Engineer: What makes this patch of cytochrome cd1 nitrite reductase, from a Campylobacterota bacterium, a hard chemical problem for a 90-residue minibinder?

Analyst: It mixes demands. Strands offer backbone groups that want hydrogen-bonding partners, greasy side chains and tryptophans want to be covered, and charged residues sit close by. A binder has to satisfy all three at once.

Engineer: Here are the two chains.
Target sequence: MNVGMAVIWDSNWDVVAKVRTAGGGLFIGTSEHTPFIWSDCVLGGPANWNKMYLINKQTLETDRIITVGTKRGTVTDPVTHKVLYSWKVPTVKDKNGKVVIPRILHAEPANHGHWTMISEWNAGRIGIYEAKTGKFVKYIKGLTTPTFTYSIEHRQSIPGA
Starting binder: SEYRIISFFGDVDDVEDFDDDDKELLGMATKRSLSMIREMIKKGLSKKSKEELLEILEAMLKALEEFFKDGPESEELIKEIKELLEELER

Structure prediction before any mutation:
């Protein structure tokens, strides 16, 4: 059941599409090296806040969905449900010892637009993904750069867009 | 032409309890969105886009008023949204 909506506007601020997602999103990222608009579901609750929707810029339809599970991540085709890619996710526990469902948000270009960084708010890490495919590359912890700043403790930097 | 995207609240009625993390995230996203919305208004909006923006602003205001306790940051955001709504409805 989709409770989110990504509203897409053109450069003249005209609405050109509305794309249903699994949960209310707060941040959107894109760059010249990705075929996608990356839209989070950060307000969708634990069932959905681990999903990032990759909306194809040409069709304005969801092309694939990144899901960061507690032990396994996947990129899936939302029509066929086929797993395109998967990776091992290190399990994280909160301060009370409860297993964390990663809350992902804030897709942000990196490496001259060839990577997309996705913050895992409650897991204290940044996932790096290929901008062209959504394929997972690696996790980065403790990253500090002059252009991008992450707070692992409880905060995220908000880059331009 | 490049796309510009504002993704807001699908259905705020499904969010019954916001904790401190939820409030922080909403506050950050609201501040960013208000800056972008001011740019949209300066540039001029079609009737259809204005109606969509009004719906988004009303959803943001509802979320802030119904799910957050008193605080200087939330009060300022609420004031800004109300000013934008008045400006758009002129």
């Amino acid at each position: 059941m989709n409770v989110g909506m990504a509203v897409i506007w053109d450069s003249n601020w005209d609405v050109v599409a509305k794309v249903r997602t699994a949960g209310g999103g707060l941040f959107i990222g894109t760059s010249e090296h990705t075929p996608f608009i990356w839209s989070d579901c950060v307000l969708g609750g634990p069932a959905n806040w681990n999903k990032m929707y990759l909306i194809n810029k040409q069709t304005l339809e969801t092309d694939r969905i990144i899901t960061v599970g507690t032990k396994r991540g996947t990129v899936t085709d939302p029509v066929t449900h086929k797993v395109l890619y998967s990776w091992k996710v290190p399990t994280v526990k909160d301060k009370n010892g409860k297993v964390v469902i990663p809350r992902i948000l804030h897709a942000e270009p990196a490496n001259h637009g060839h990577w997309t960084m996705i913050s895992e708010w409650n897991a204290g890490r940044i996932g790096i993904y290929e901008a062209k495919t959504g394929k997972f590359v690696k996790y980065i912890k403790g990253l500090t750069t002059p252009t991008f700043t992450y707070s692992i403790e409880h905060r995220q930097s908000i880059p331009g867009a | 032409s490049e796309y510009r995207i504002i993704s807001f609240f699908g259905d705020v009625d499904d969010v019954e309890d916001f904790d401190d993390d939820d409030k922080e995230l909403l506050g950050m996203a609201t501040k960013r969105s208000l800056s972008m919305i001011r740019e949209m208004i300066k540039k001029g909006l079609s009737k259809k886009s204005k109606e969509e923006l009004l719906e988004i602003l009303e959803a943001m205001l509802k979320a802030l008023e119904e799910f957050f306790k008193d605080g200087p940051e939330s009060e300022e955001l609420i004031k800004e949204i109300k000013e934008l709504l008045e400006e758009l409805e002129r």

Analyst: Everything here, poses and outcomes alike, is computed from predicted complexes and how well their interfaces score; nothing is measured, and whether any design really binds is unknown. For the starting binder, the prediction doesn't settle on a trustworthy placement.

Engineer: The first mutant carries R4→W, in the binder's first strand. Does a large aromatic in place of a positive charge help?

Analyst: Predicted affinity decreases, so the starting binder remains the current lead. Neither version has a reliable pose, so no contact can explain the drop.

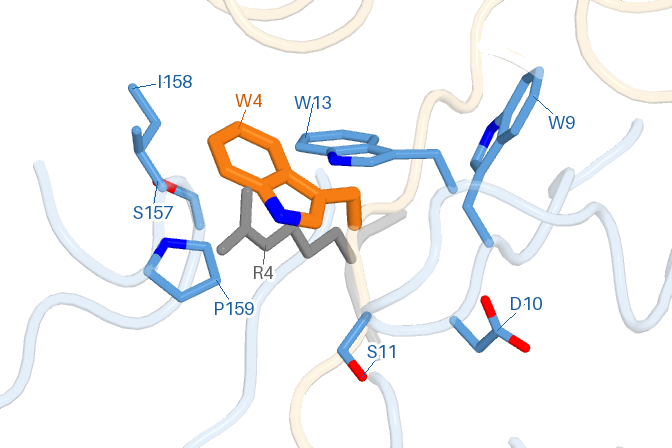
Close-up of R4→W, old side chain gray and new one orange, with target residues W9, D10, S11, W13, S157, I158 and P159 in blue. Dashes in these pictures mark polar contacts in a single prediction; a bond that most other predictions lack is treated as absent in the text.

Engineer: Next is D11→Y + L53→I, one swap in a loop and one in the second helix. What happens?

Analyst: This pair also decreases predicted affinity, and the lead is unchanged. Again there is no dependable pose before or after, so the cause stays open and neither swap can be singled out.

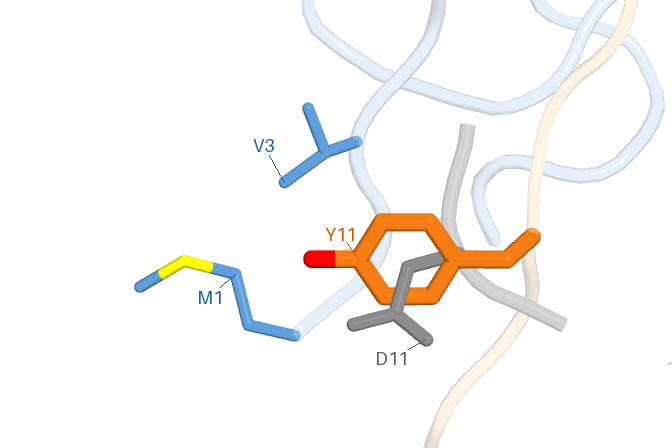
Close-up of D11→Y, with target residues M1 and V3.

Engineer: Then G10→A + K48→R. The first adds a methyl group in the loop after strand 1; the second keeps a positive charge in helix 2.

Analyst: Predicted affinity increases, and this mutant becomes the current lead. A confident pose appears: A10 pairs backbone to backbone with the target's V3 and packs against V3, G4 and M5, while R48 rests on the target's V15. The swaps arrive together, so the credit can't yet be divided.

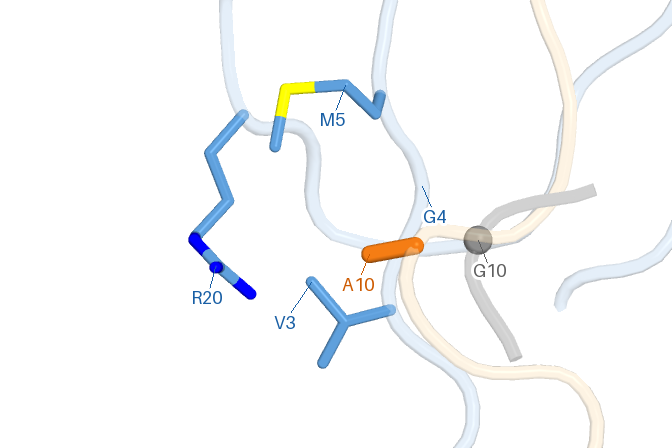
Close-up of G10→A, with target residues V3, G4, M5 and R20.

Engineer: On that lead, A29→R. A29 sits in the binder's first helix, against the target's L26. Can the spot take a long, charged side chain?

Analyst: Predicted affinity decreases sharply, and the lead stays. The confident pose is gone, along with the contact to L26. A likely reason is that arginine is too bulky and too charged for a place where a small alanine meets a leucine.

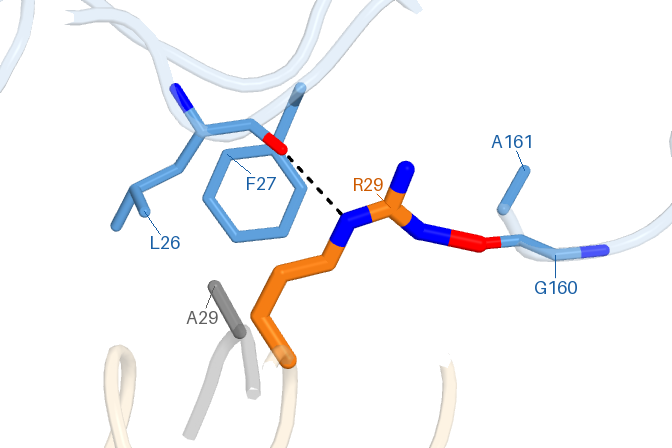
Close-up of A29→R, with target residues L26, F27, G160 and A161.

Engineer: I56→Y is in helix 2, where I56 covers the target's V7 and W9. Tyrosine is bigger, aromatic and partly polar.

Analyst: That costs a great deal: predicted affinity decreases far below the lead, which is kept. The pose is lost, and with it the cover over V7 and W9. Tyrosine's extra size and its hydroxyl probably suit this greasy contact less well than isoleucine does.

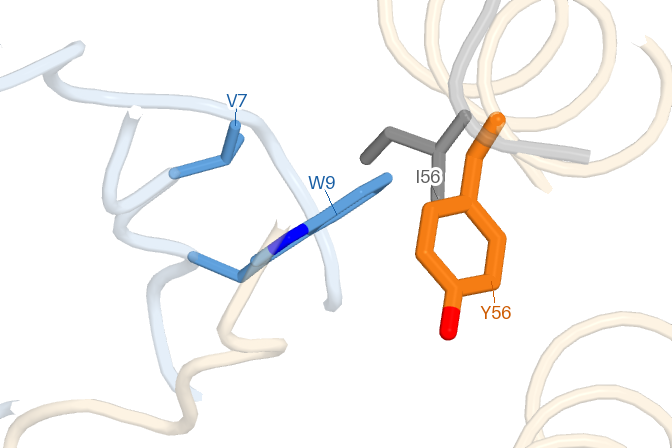
Close-up of I56→Y, with target residues V7 and W9.

Engineer: A10→G puts glycine back in the loop but leaves R48 in place. How much does one methyl group matter?

Analyst: A lot, by this prediction. Predicted affinity decreases greatly, the pose disappears, and A10 stays in the lead. This isolates the alanine: with R48 present, the lead still depends on it. Glycine has no side chain to pack on V3, G4 and M5, which may be why.

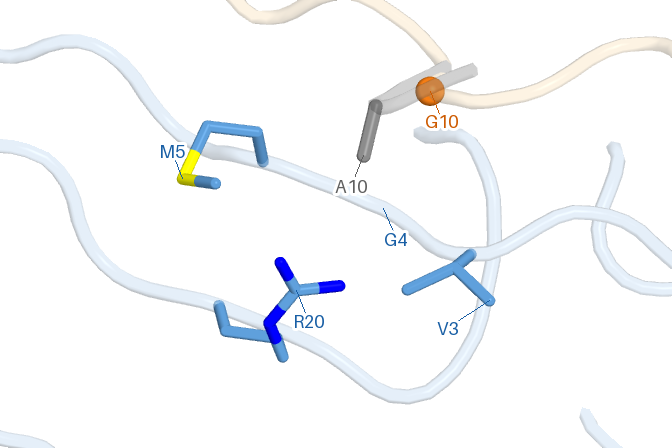
Close-up of A10→G, with target residues V3, G4, M5 and R20.

Engineer: S7→N lies in strand 1. The serine packs on the target's A6 and I28. What does an amide bring?

Analyst: Predicted affinity increases, and N7 joins the current lead. Its side chain hydrogen-bonds to the target's S39 and D40 and to the backbone of F27 and D40, and it packs on G25, L26 and I28. The binder's A10 gives up its contact with G4. The longer, polar amide seems to reach partners that serine doesn't.

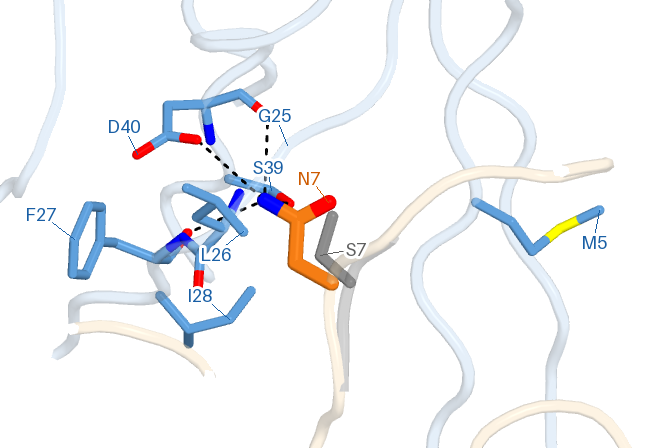
Close-up of S7→N, with target residues M5, G25, L26, F27, I28, S39 and D40.

Engineer: L45→I + R48→Q changes a loop leucine that grazes the target's W13 and a helix 2 arginine that lies near K18.

Analyst: Predicted affinity decreases heavily, no reliable pose remains, and the lead holds. Both original contacts are slight, so they don't account for so large a loss, and the pair leaves the responsible swap unknown.

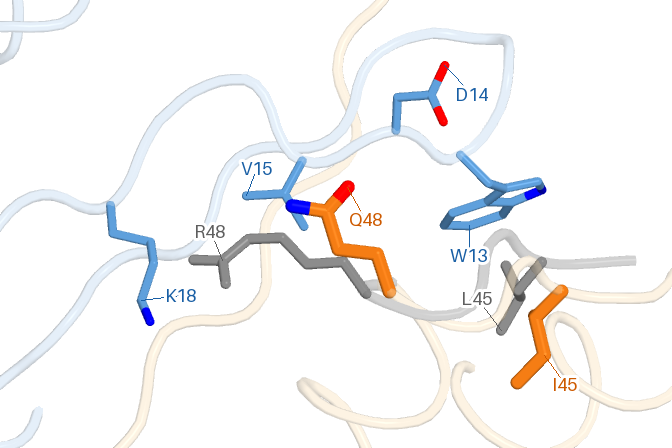
Close-up of R48→Q and L45→I, with target residues W13, D14, V15 and K18.

Engineer: F8→Y, in strand 1, adds only a hydroxyl. In the lead, F8 shares backbone hydrogen bonds with the target's M5 and G25 and packs on L26.

Analyst: Even so, predicted affinity decreases by a wide margin, and F8 stays. Y8 keeps the backbone bond to M5 but not the one to G25, and its packing moves from L26 to M5 and V7. N7 also loses its bond to the backbone of D40. The added polarity may disturb a mostly greasy fit.

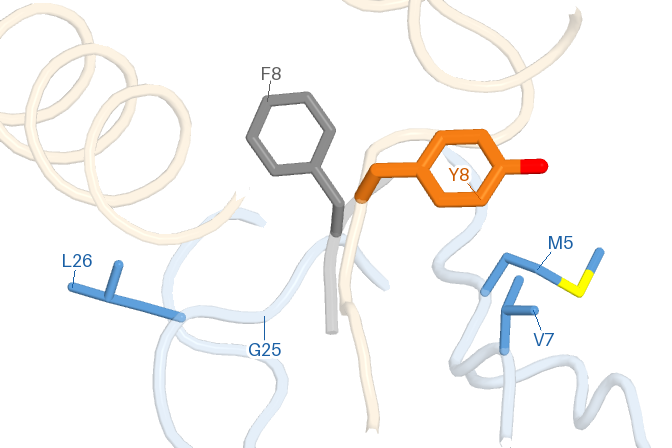
Close-up of F8→Y, with target residues M5, V7, G25 and L26.

Engineer: N7→H + D22→Y touches the new asparagine and also helix 1, where D22 forms a salt bridge, a pairing of opposite charges, with the target's R103.

Analyst: This mutant has much weaker predicted affinity; the decrease comes with loss of the pose, and the lead is retained. Tyrosine carries no negative charge to pair with R103, and N7's bonds go too, but the two effects can't be separated.

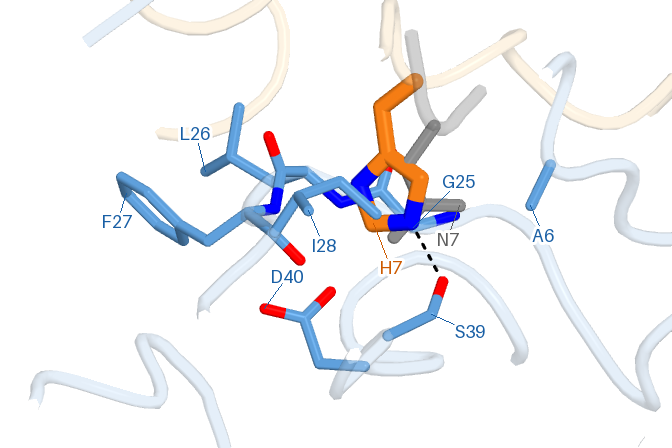
Close-up of N7→H, with target residues A6, G25, L26, F27, I28, S39 and D40.

Engineer: N7→T changes that position alone. Threonine is compact and still has a hydroxyl.

Analyst: It isn't enough: predicted affinity decreases strongly, and N7 remains in the lead. T7 still packs on G25 and I28, but all of N7's side-chain hydrogen bonds vanish. A10 regains G4, with no rescue. The missing amide is the probable reason.

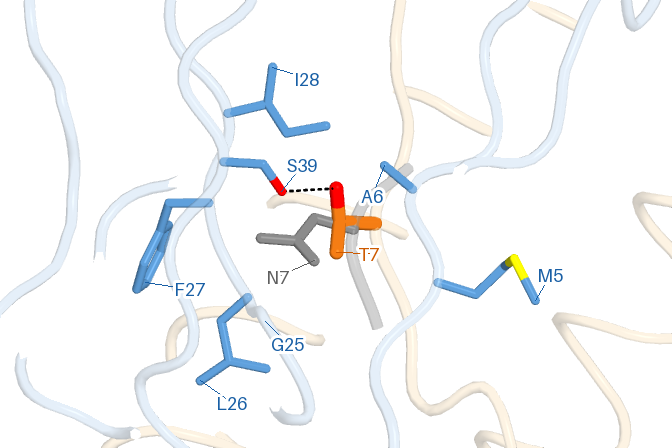
Close-up of N7→T, with target residues M5, A6, G25, L26, F27, I28 and S39.

Engineer: I5→G strips a side chain from strand 1. I5 packs on the target's I8, I28 and I37. Which way does it go?

Analyst: Predicted affinity increases, making G5 part of the current lead. G5 itself makes only slight contact, but the binder's Y3 now packs on I37 and K57, and A10 touches G4 again. Perhaps the smaller residue leaves Y3 room at I37.

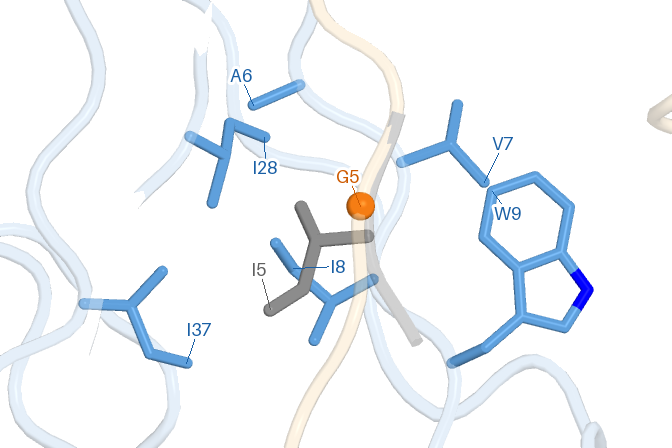
Close-up of I5→G, with target residues A6, V7, I8, W9, I28 and I37.

Engineer: With G5 in place, F8→Y comes round again. Does the new background change the answer?

Analyst: No, predicted affinity again decreases markedly, and the lead keeps F8. The backbone bond to M5 survives; the listed loss is M28, in helix 1, leaving the target's W121. That hardly explains the size of the drop, though the tyrosine's added polarity remains a suspect.

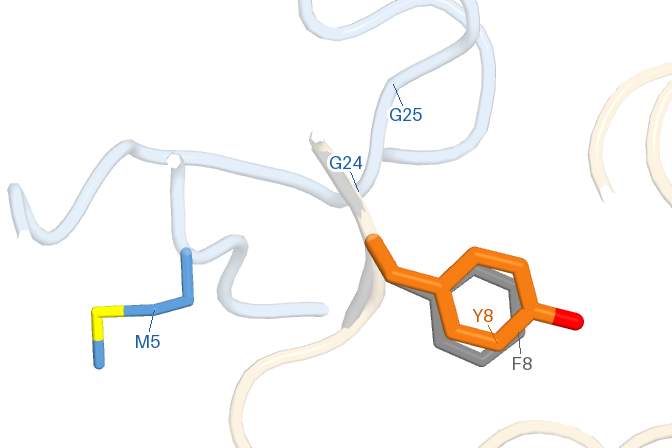
Close-up of F8→Y on the later lead, with target residues M5, G24 and G25.

Engineer: A10→L goes the other way from glycine, to a larger greasy side chain.

Analyst: Predicted affinity decreases steeply, so A10 stays. L10 holds no steady contact with the target, and the disruption spreads: I6 loses its backbone pairing with V7 and its packing on W9, and N7 loses the backbone of D40. New contacts from M28 to T147 and E52 to W9 don't compensate. Leucine is probably too large here.

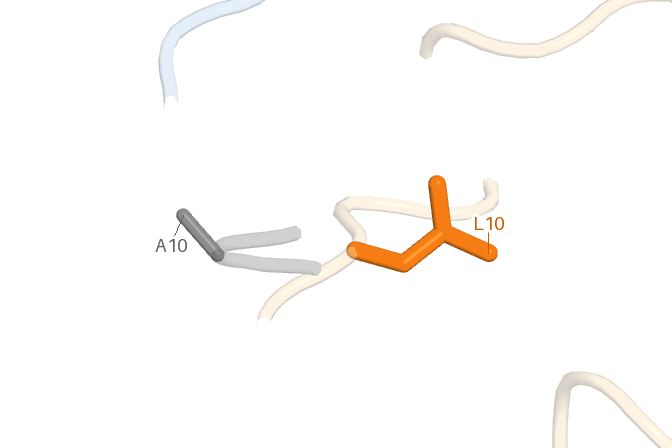
Close-up of A10→L, with the old binder laid onto the new pose and no target residue close enough to be drawn.

Engineer: N7→W tests a big aromatic where N7 bonds to S39 and the backbone of D40.

Analyst: Here too predicted affinity decreases severely; the pose is lost and the lead stands. Tryptophan is much bulkier than asparagine and lacks its amide, a plausible reason for the failure.

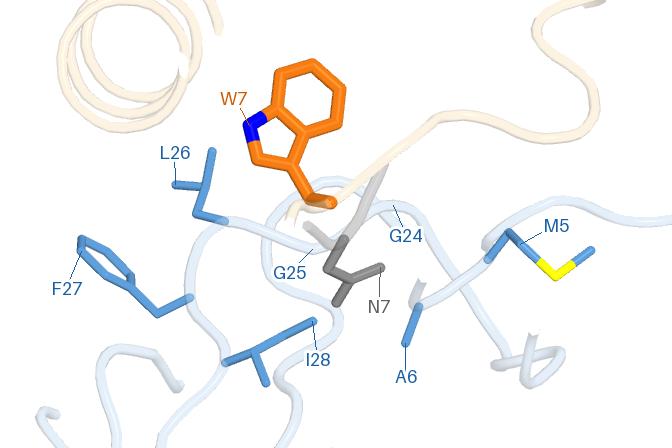
Close-up of N7→W, with target residues M5, A6, G24, G25, L26, F27 and I28.

Engineer: E2→N + F9→L alters the chain's start, where E2 pairs through its backbone with the target's S11, and a strand 1 phenylalanine on the target's N2, G24 and L43.

Analyst: Predicted affinity increases, and the pair enters the lead. L9 keeps all three of F9's contacts, while the binder's N2 only grazes W9, D10 and S11. N7 gains hydrogen bonds to T21 and the backbone of M5. Y3 loses its contacts with the backbone of K57 and with L60, and A10 no longer packs on V3. Which swap helps is unresolved.

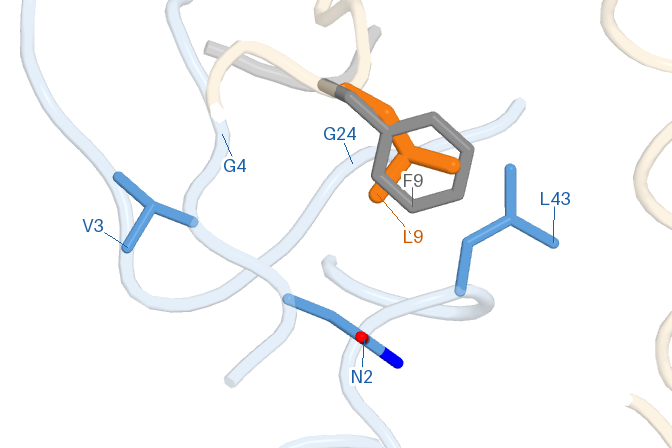
Close-up of F9→L, with target residues N2, V3, G4, G24 and L43.

Engineer: So which design comes out best overall?

Analyst: That mutant does, with a confident predicted interface and predicted affinity far above the starting binder's.
Best design: SNYRGINFLADVDDVEDFDDDDKELLGMATKRSLSMIREMIKKGLSKRSKEELLEILEAMLKALEEFFKDGPESEELIKEIKELLEELER

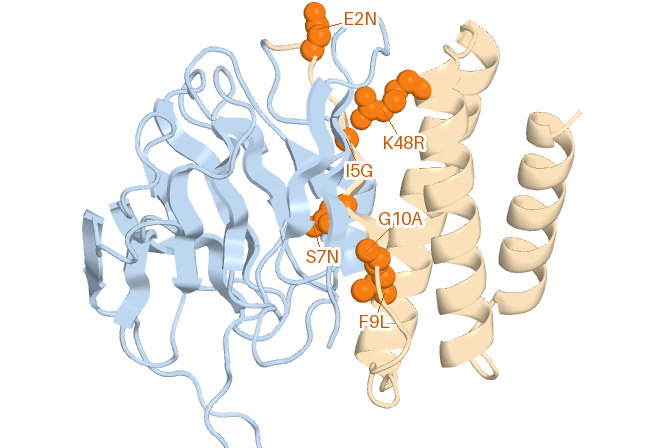
The whole final complex, target pale blue and binder pale orange, with side chains that differ from the start as orange spheres.

Engineer: What does this target want from a binder, then?

Analyst: The predictions favor a first strand that pairs backbone to backbone with the target: R4 with W9, I6 with V7, N7 with G25, F8 with M5 and A10 with V3. Within it, position 7 wants asparagine's compact amide; serine, threonine and tryptophan all do worse, and histidine fails only alongside D22→Y. Position 8 favors phenylalanine over tyrosine in two backgrounds. Position 10 wants alanine, neither glycine nor leucine. Glycine beats isoleucine at position 5, and leucine is acceptable at position 9, though its own benefit is unproven.

Engineer: And the helices?

Analyst: Keep A29 small against L26 and I56 greasy over V7; arginine and tyrosine, respectively, are predicted to cost a lot there. M36 and M40 cover W13, and S49 bonds to W9 and the backbone of W13. Negative charges match the target's positive ones: D22 with R103, E52 and E55 with K18. Those roles are read from the final pose, and only D22 is swapped, never alone. R48 comes with a gain and its loss with a drop, but always beside another swap, so its value is uncertain. Above all, avoid bulk in the tight spots, and avoid giving up N7's hydrogen bonds.